Nanobody recognition of a Flavobacteriales peptidase M20

The target was peptidase M20 from Flavobacteriales, represented by a sequence that may cover only one domain. Its binding site lay on helices and mixed nonpolar side chains with charged ones.

Target sequence: MEIPDKLKFEYLLSLDNHIETKGIDNRKETMKKIFEITKKIADLGFGEKDIHGITTDEEVYIKYEKWRKANNV

Starting nanobody: QVQLVESGGGLVQAGGSLRLSCTASGRISSNASMAWFRQAPGKEREFLATVYLSDGSTYYMDSVKGRFTISRDKGKNTVYLQMDSLKPEDTAVYYCTAITVYRRPTQYWGQGTQVTVSS

A model of the two together, with the target as the first chain:
């Protein structure tokens, strides 16, 4: 059992969006988005090691960058 | 690269209060955020509250709004969770997390601290 790729990509995107949103009044919304996605992953029964592993997995990052470009996000 | 250490957990009577602390060591970017989660036995991990370290802005989930307060120690990478009007339902392991950037955005977790609220 593993986290669906779409959730992994949405999680990485939520982190990128939060960091890239500098000096914007919407930083609260990007923080909220991160935690909503984290909750979705936790609701599927995954833990902190699984979530952290998304950010340290180079193959996931390669797929994520491809997915991001394909989805214009 | 970043280590988070929680403290302040323990046993408390219903209606009581407890303050948790979390200190981040290592490199923390200026746009980092820190947050609290909890996980009760047999339940899913639940997000509680977050604070953005650069300006101190906060966000709370409805389940704890008005009872829990997240705050930070200005100039340090330490955050607190003040928990008031505690209920047996608040019994859980409380986890600190941080979102920061070194090479790419990364989320880090502490080991957790146990909070037990007796009736």

Residues are numbered sequentially along each chain, not by an antibody scheme. All structures and effects on binding were computed rather than measured.

The site included the target's nonpolar L15, I19, I24, M31, I34 and F35, along with H18, R27, K28, E48, H52 and E58. The nanobody reached it with framework residues and all three binding loops, CDR1 to CDR3. Each design was made from, and compared with, the best one so far, called the working design.

Our model estimated that A35R/Y59T greatly diminished binding. In the binder, A35 of CDR1 had grazed target F35, and Y59 of CDR2 had rested against target K28. The variant could not be placed reliably on the target. A long, charged arginine may have fitted poorly beside a phenyl ring, and threonine offered less surface than tyrosine, but the two effects could not be separated.

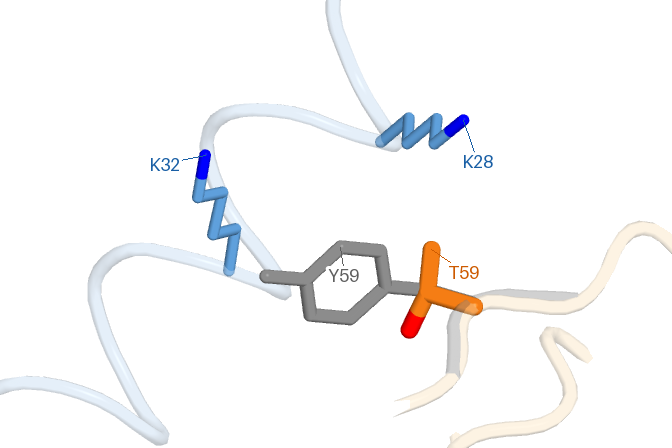
Y59T near target K28 and K32, with the variant laid onto the earlier pose, the old side chain gray, the new one orange and target residues blue. Only one of the repeated predictions is pictured each time, with dashes for its possible hydrogen bonds; the text follows the consensus of the predictions, so the two can differ.

For R104P/Q107F, predicted binding to the target was much lower. In CDR3, R104 had formed a salt bridge with target E58 and leaned on target Y61, while Q107 had hydrogen-bonded to target Y11 and, through its backbone, to target H52. No dependable complex emerged. The edits removed a charge and a polar amide, and proline may also have constrained the loop.

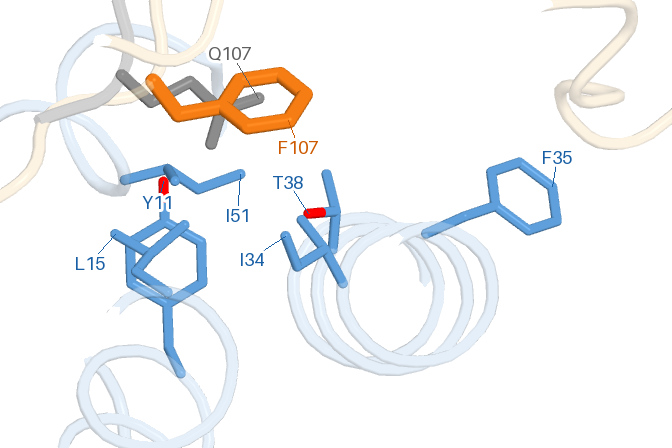
Q107F among target Y11, L15, I34, F35, T38 and I51.

Within the binder, the P105H/Q107F change sharply decreased modelled affinity. The compact ring of P105 had nestled against target L15, D16 and I19, where a larger, more polar histidine might not fit. The binding arrangement again became uncertain. Sharing Q107F with the previous design cast suspicion on that edit without isolating it.

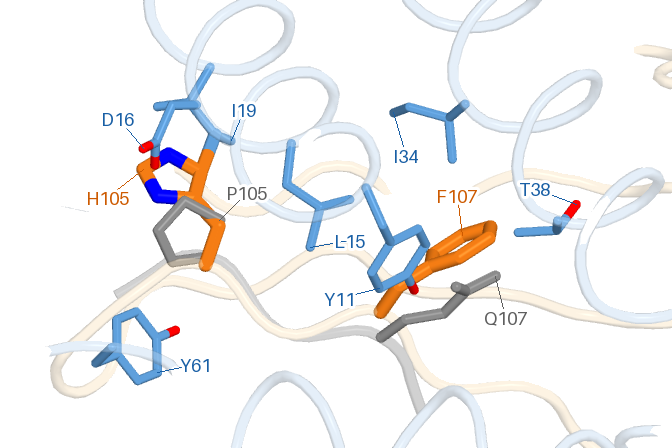
P105H/Q107F with target Y11, L15, D16, I19, I34, T38 and Y61.

Variant S54D/Y59W gave a predicted affinity gain. In CDR2, S54 had made no consistent contact, whereas D54 formed a salt bridge with target R27. W59 kept the tyrosine's contact with target K28 and spread onto target I24 and M31. Either charge pairing or the broader ring's cover of nonpolar surface could have helped, and both edits entered the working design.

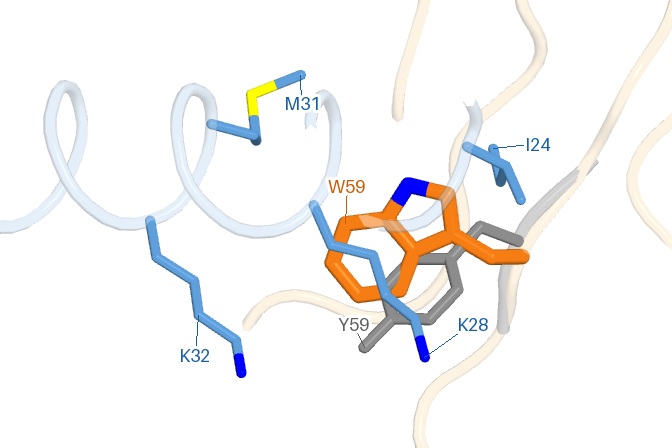
Y59W beside target I24, K28, M31 and K32, with the old binder laid onto the new pose.

The expected effect of I99V/Y108D was much weaker binding. In CDR3, I99 had lain against target H18, I19 and M31, and Y108 against target H52. One edit trimmed a carbon from a nonpolar side chain, while the other exchanged an aromatic ring for a short acid. With no trustworthy structure for the variant, the loss could not be assigned to either.

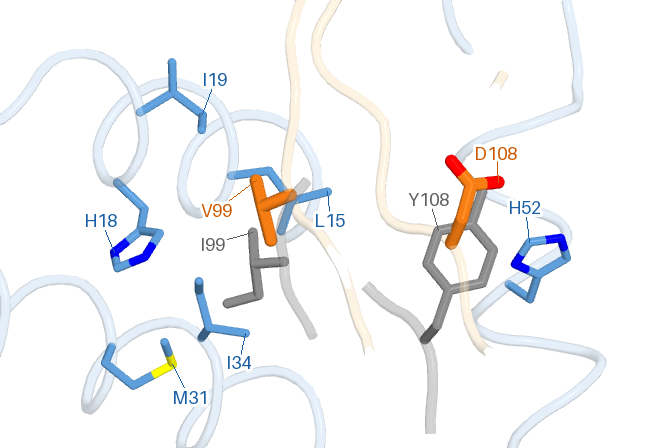
I99V/Y108D with target L15, H18, I19, M31, I34 and H52.

The W59D/R104S variant lost much of its predicted affinity, and its position on the target was unresolved. Aspartate was unlikely to replace the tryptophan's broad contact with target I24, K28 and M31, even with a lysine nearby. Serine lacked both the charge and the reach with which R104 had engaged target E58 and Y61.

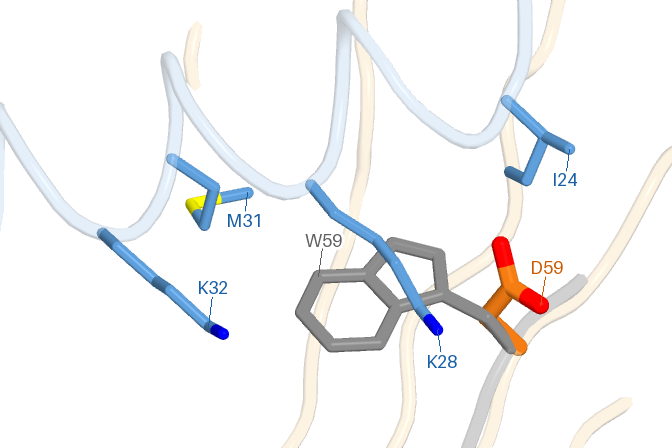
W59D near target I24, K28, M31 and K32, with the variant laid onto the earlier pose.

Our model estimated that Y52E/T106R greatly boosted binding. Y52 of CDR2 had touched target H18, I24 and R27; glutamate kept the latter two contacts and added a salt bridge to R27. In CDR3, R106 lay against target T55, as threonine had.

The surroundings also rearranged. Target R27 lost its salt bridges to binder D54 and D55 but gained hydrogen bonds with binder S33 and the backbone of binder N31. Binder F47 reached target M31, and binder R103 lost a salt bridge to target E58. The new network around the target's arginine was a plausible source of the gain, although T106R may have contributed. Both edits were carried forward.

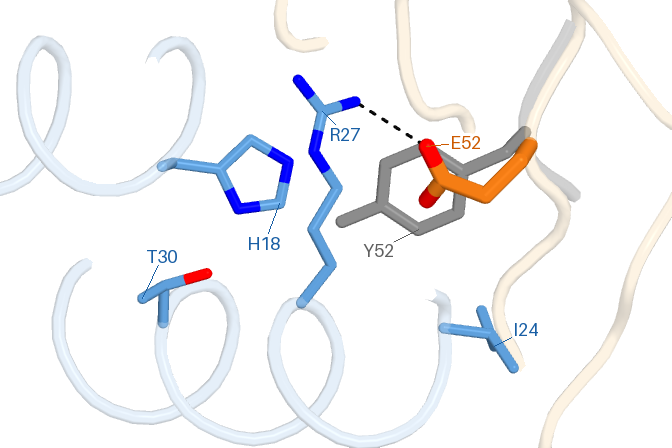
Y52E among target H18, I24, R27 and T30.

For R104K/Y108F, computed binding was lower. K104 still touched target Y61 but lacked the arginine's salt bridge to target E58, while F108 preserved the contact with target H52. Keeping a positive charge thus did not keep the ion pair, perhaps because lysine is shorter and lacks arginine's forked end. The missing tyrosine hydroxyl could also have mattered.

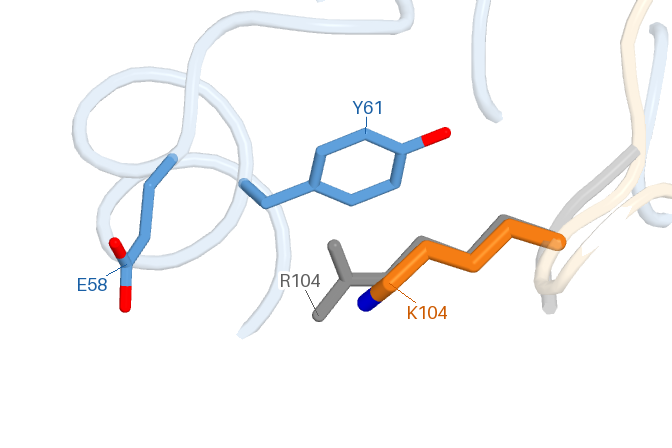
R104K beside target E58 and Y61.

Within CDR1, the A32L/S33G change greatly decreased predicted affinity. A32 had only brushed target R27, and leucine found no lasting partner. S33 had hydrogen-bonded to target H18 and R27, whereas glycine merely skimmed target M31. Loss of the hydroxyl offered one explanation, but framework contacts shifted too, with binder E44 leaving target K39 and binder R45 leaving target F35.

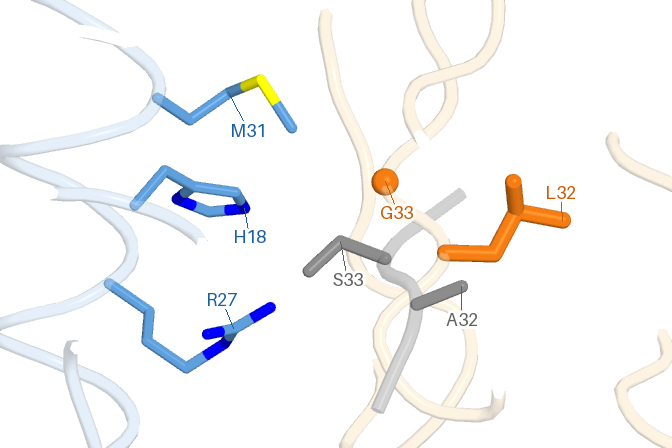
A32L/S33G near target H18, R27 and M31.

The expected effect of S33L alone was much weaker binding. Leucine settled against target H18 and M31 but could not supply the serine's hydrogen bonds. Binder W59 also lost touch with target I24, and binder I99 with target I19. The position appeared to suit a small polar group better than nonpolar bulk.

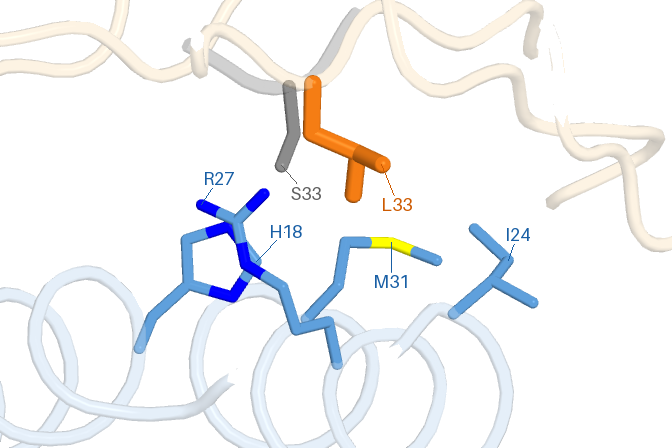
S33L among target H18, I24, R27 and M31.

The I99N variant lost a large part of its modelled affinity and had no reliable bound arrangement. Isoleucine had occupied a mostly nonpolar patch formed by target L15, H18, I19, M31 and I34. Asparagine would probably have paid to shed its surrounding water there while finding few hydrogen bonds in return.

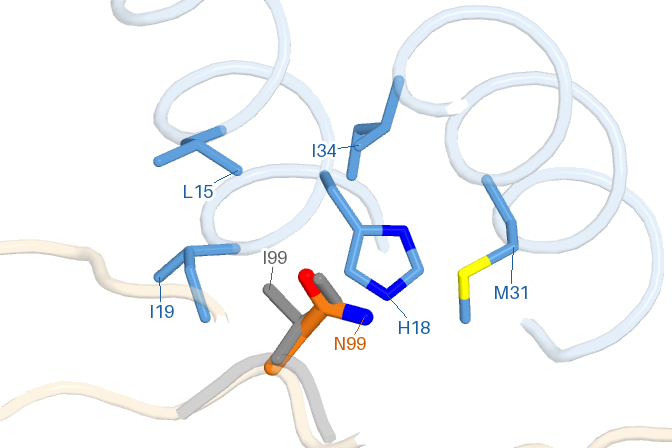
I99N with target L15, H18, I19, M31 and I34.

Our model estimated that S33D/A35F diminished binding. D33 kept a hydrogen bond to target H18 and formed a salt bridge with target R27, and both new side chains rested on target M31, which A35 had scarcely reached. However, the backbone of binder N31 lost its bond to target R27, binder I99 left target H18, and binder F47 moved from target K32 to F35. The added contacts may have come at the expense of the existing fit.

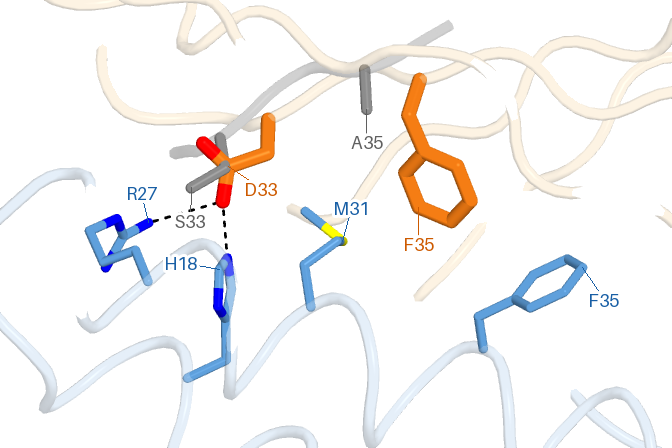
S33D/A35F beside target H18, R27, M31 and F35.

For I99V alone, predicted binding was higher, and the edit joined the working design. Valine retained contact with target H18, I19, M31 and I34 but not L15, while binder Q107 lost its hydrogen bonds to target Y11 and H52. These losses did not explain the gain, though the smaller side chain may have seated more easily. The result pointed to Y108D as the likelier problem in I99V/Y108D, with the caution that the working design had changed in between.

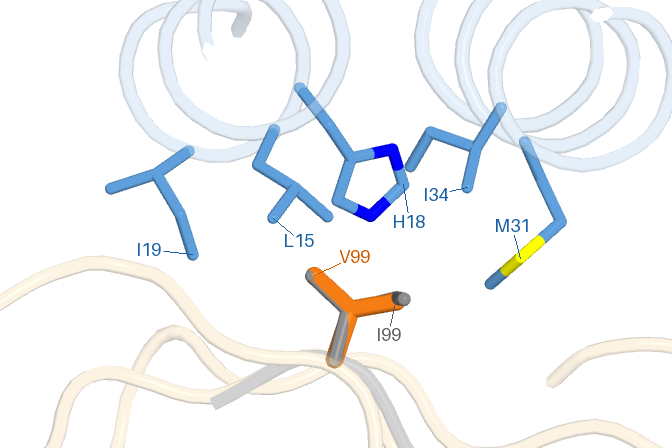
I99V among target L15, H18, I19, M31 and I34.

Within the binder, the V99T change sharply decreased computed affinity. Threonine stayed against target H18 but lost the nonpolar I19, M31 and I34. New contacts elsewhere, including a restored backbone hydrogen bond from binder Q107 to target H52, did not compensate. Because threonine has nearly valine's shape, with a hydroxyl in place of a methyl, polarity was the probable cause, as with asparagine.

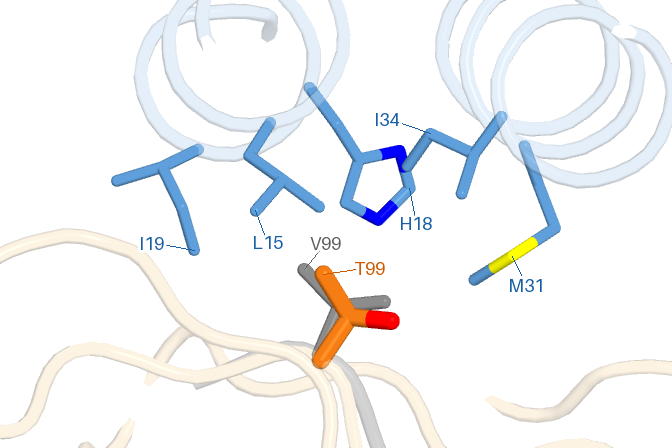
V99T with target L15, H18, I19, M31 and I34.

Variant E52Y/Q107M gave a large predicted affinity loss. Y52 regained target H18 and hydrogen-bonded to the backbone of target R27, but the glutamate's salt bridge was gone. That arginine returned to binder D54 and D55 and gave up its bonds to binder N31 and S33. M107 pressed against target I34 and F35, where glutamine had made only glancing contacts in the area. The reversal supported a role for E52 in organizing the polar network, though methionine may have carried its own cost.

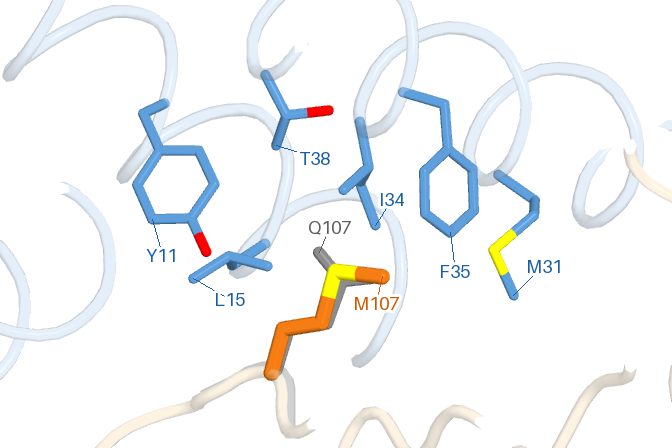
Q107M among target Y11, L15, M31, I34, F35 and T38.

The expected effect of P105L/Y108F was much weaker binding, with no dependable placement on the target. P105 had fitted against target L15, D16 and I19, and Y108 against target H52. Since F108 had kept that histidine contact in an earlier design, losing the proline's compact shape and backbone restraint seemed the likelier cause, although it was not tested alone.

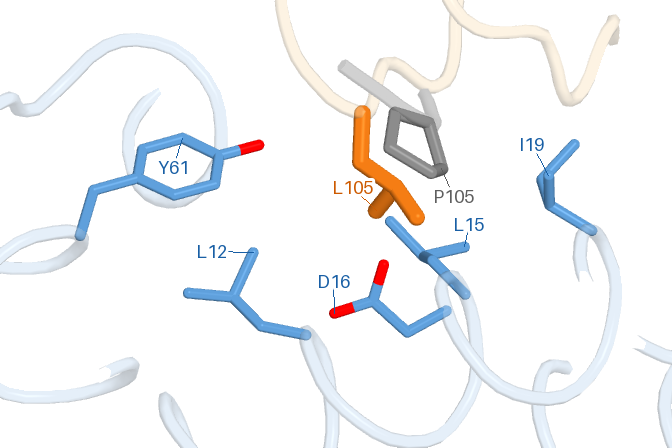
P105L near target L12, L15, D16, I19 and Y61.

The S57T variant lost much of its predicted affinity. Both serine and threonine at this CDR2 position lay against target I24, so the contacts did not account for the result. The extra methyl may have crowded its neighbors or altered the loop's preferred shape.

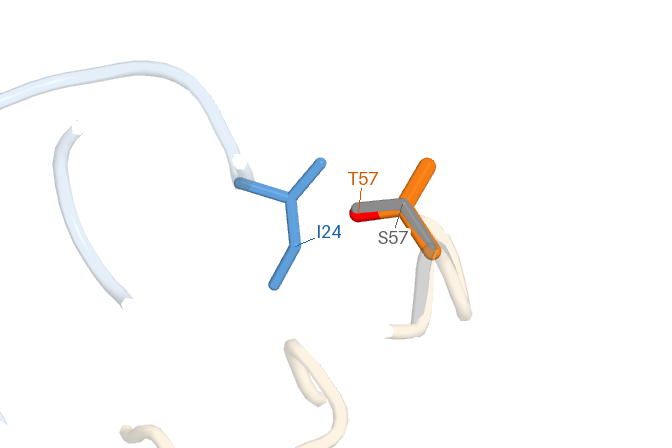
S57T beside target I24.

Our model estimated that W59Y/V99L greatly diminished binding, and it left the bound arrangement uncertain. W59 had covered target I24, K28 and K32, and V99 had met target H18, I19, M31 and I34. The edits preserved aromatic and aliphatic character, which suggested that size and shape mattered at one or both positions.

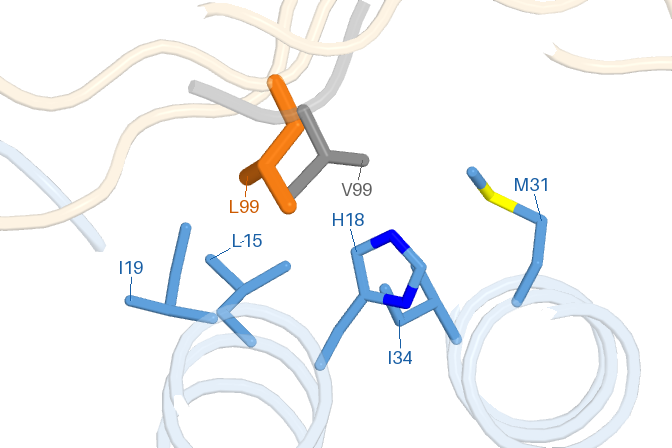
V99L among target L15, H18, I19, M31 and I34.

The best design overall carried Y52E/S54D/Y59W/I99V/T106R. It was predicted to bind far better than the starting nanobody, and its interface was modelled with confidence.

Final sequence: QVQLVESGGGLVQAGGSLRLSCTASGRISSNASMAWFRQAPGKEREFLATVELDDGSTWYMDSVKGRFTISRDKGKNTVYLQMDSLKPEDTAVYYCTAVTVYRRPRQYWGQGTQVTVSS

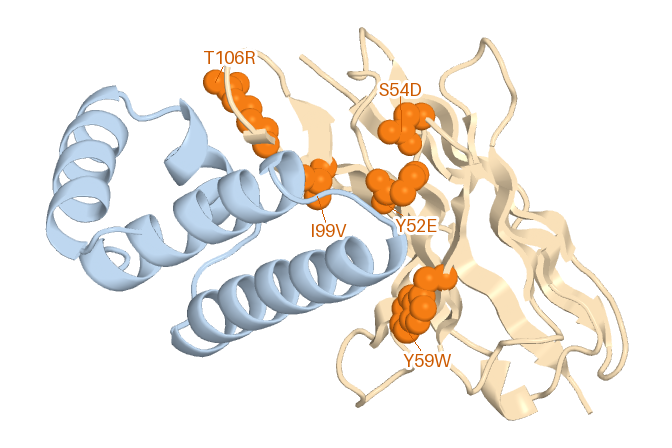
The whole final complex, with the target pale blue, the binder pale orange and side chains that differ from the start shown as orange spheres.

Taken together, the predictions favored a binder that surrounded target R27 with polar partners: glutamate at 52, serine at 33 and the backbone of N31. Beside this network, they favored a small nonpolar valine at binder position 99 against target I19, M31 and I34, and a broad tryptophan at 59 over target I24, K28 and K32. In CDR3, the favored design kept arginine at 104 for target E58, proline at 105 for target L15, D16 and I19, and tyrosine at 108 for target H52, while its framework covered target F35, K39 and E48. Binder R106 hydrogen-bonded to the backbone of target T55, but neither its contribution nor that of D54 was isolated.

The clearest things to avoid, because single edits showed them, were polar side chains at binder position 99, leucine at 33 and threonine at 57. With less certainty, paired edits argued against bulk at 35, large nonpolar groups at 107, and replacing E52, W59, R104, P105 or Y108. The predictions favored closely fitted nonpolar side chains next to an intact polar network over simply adding contact surface.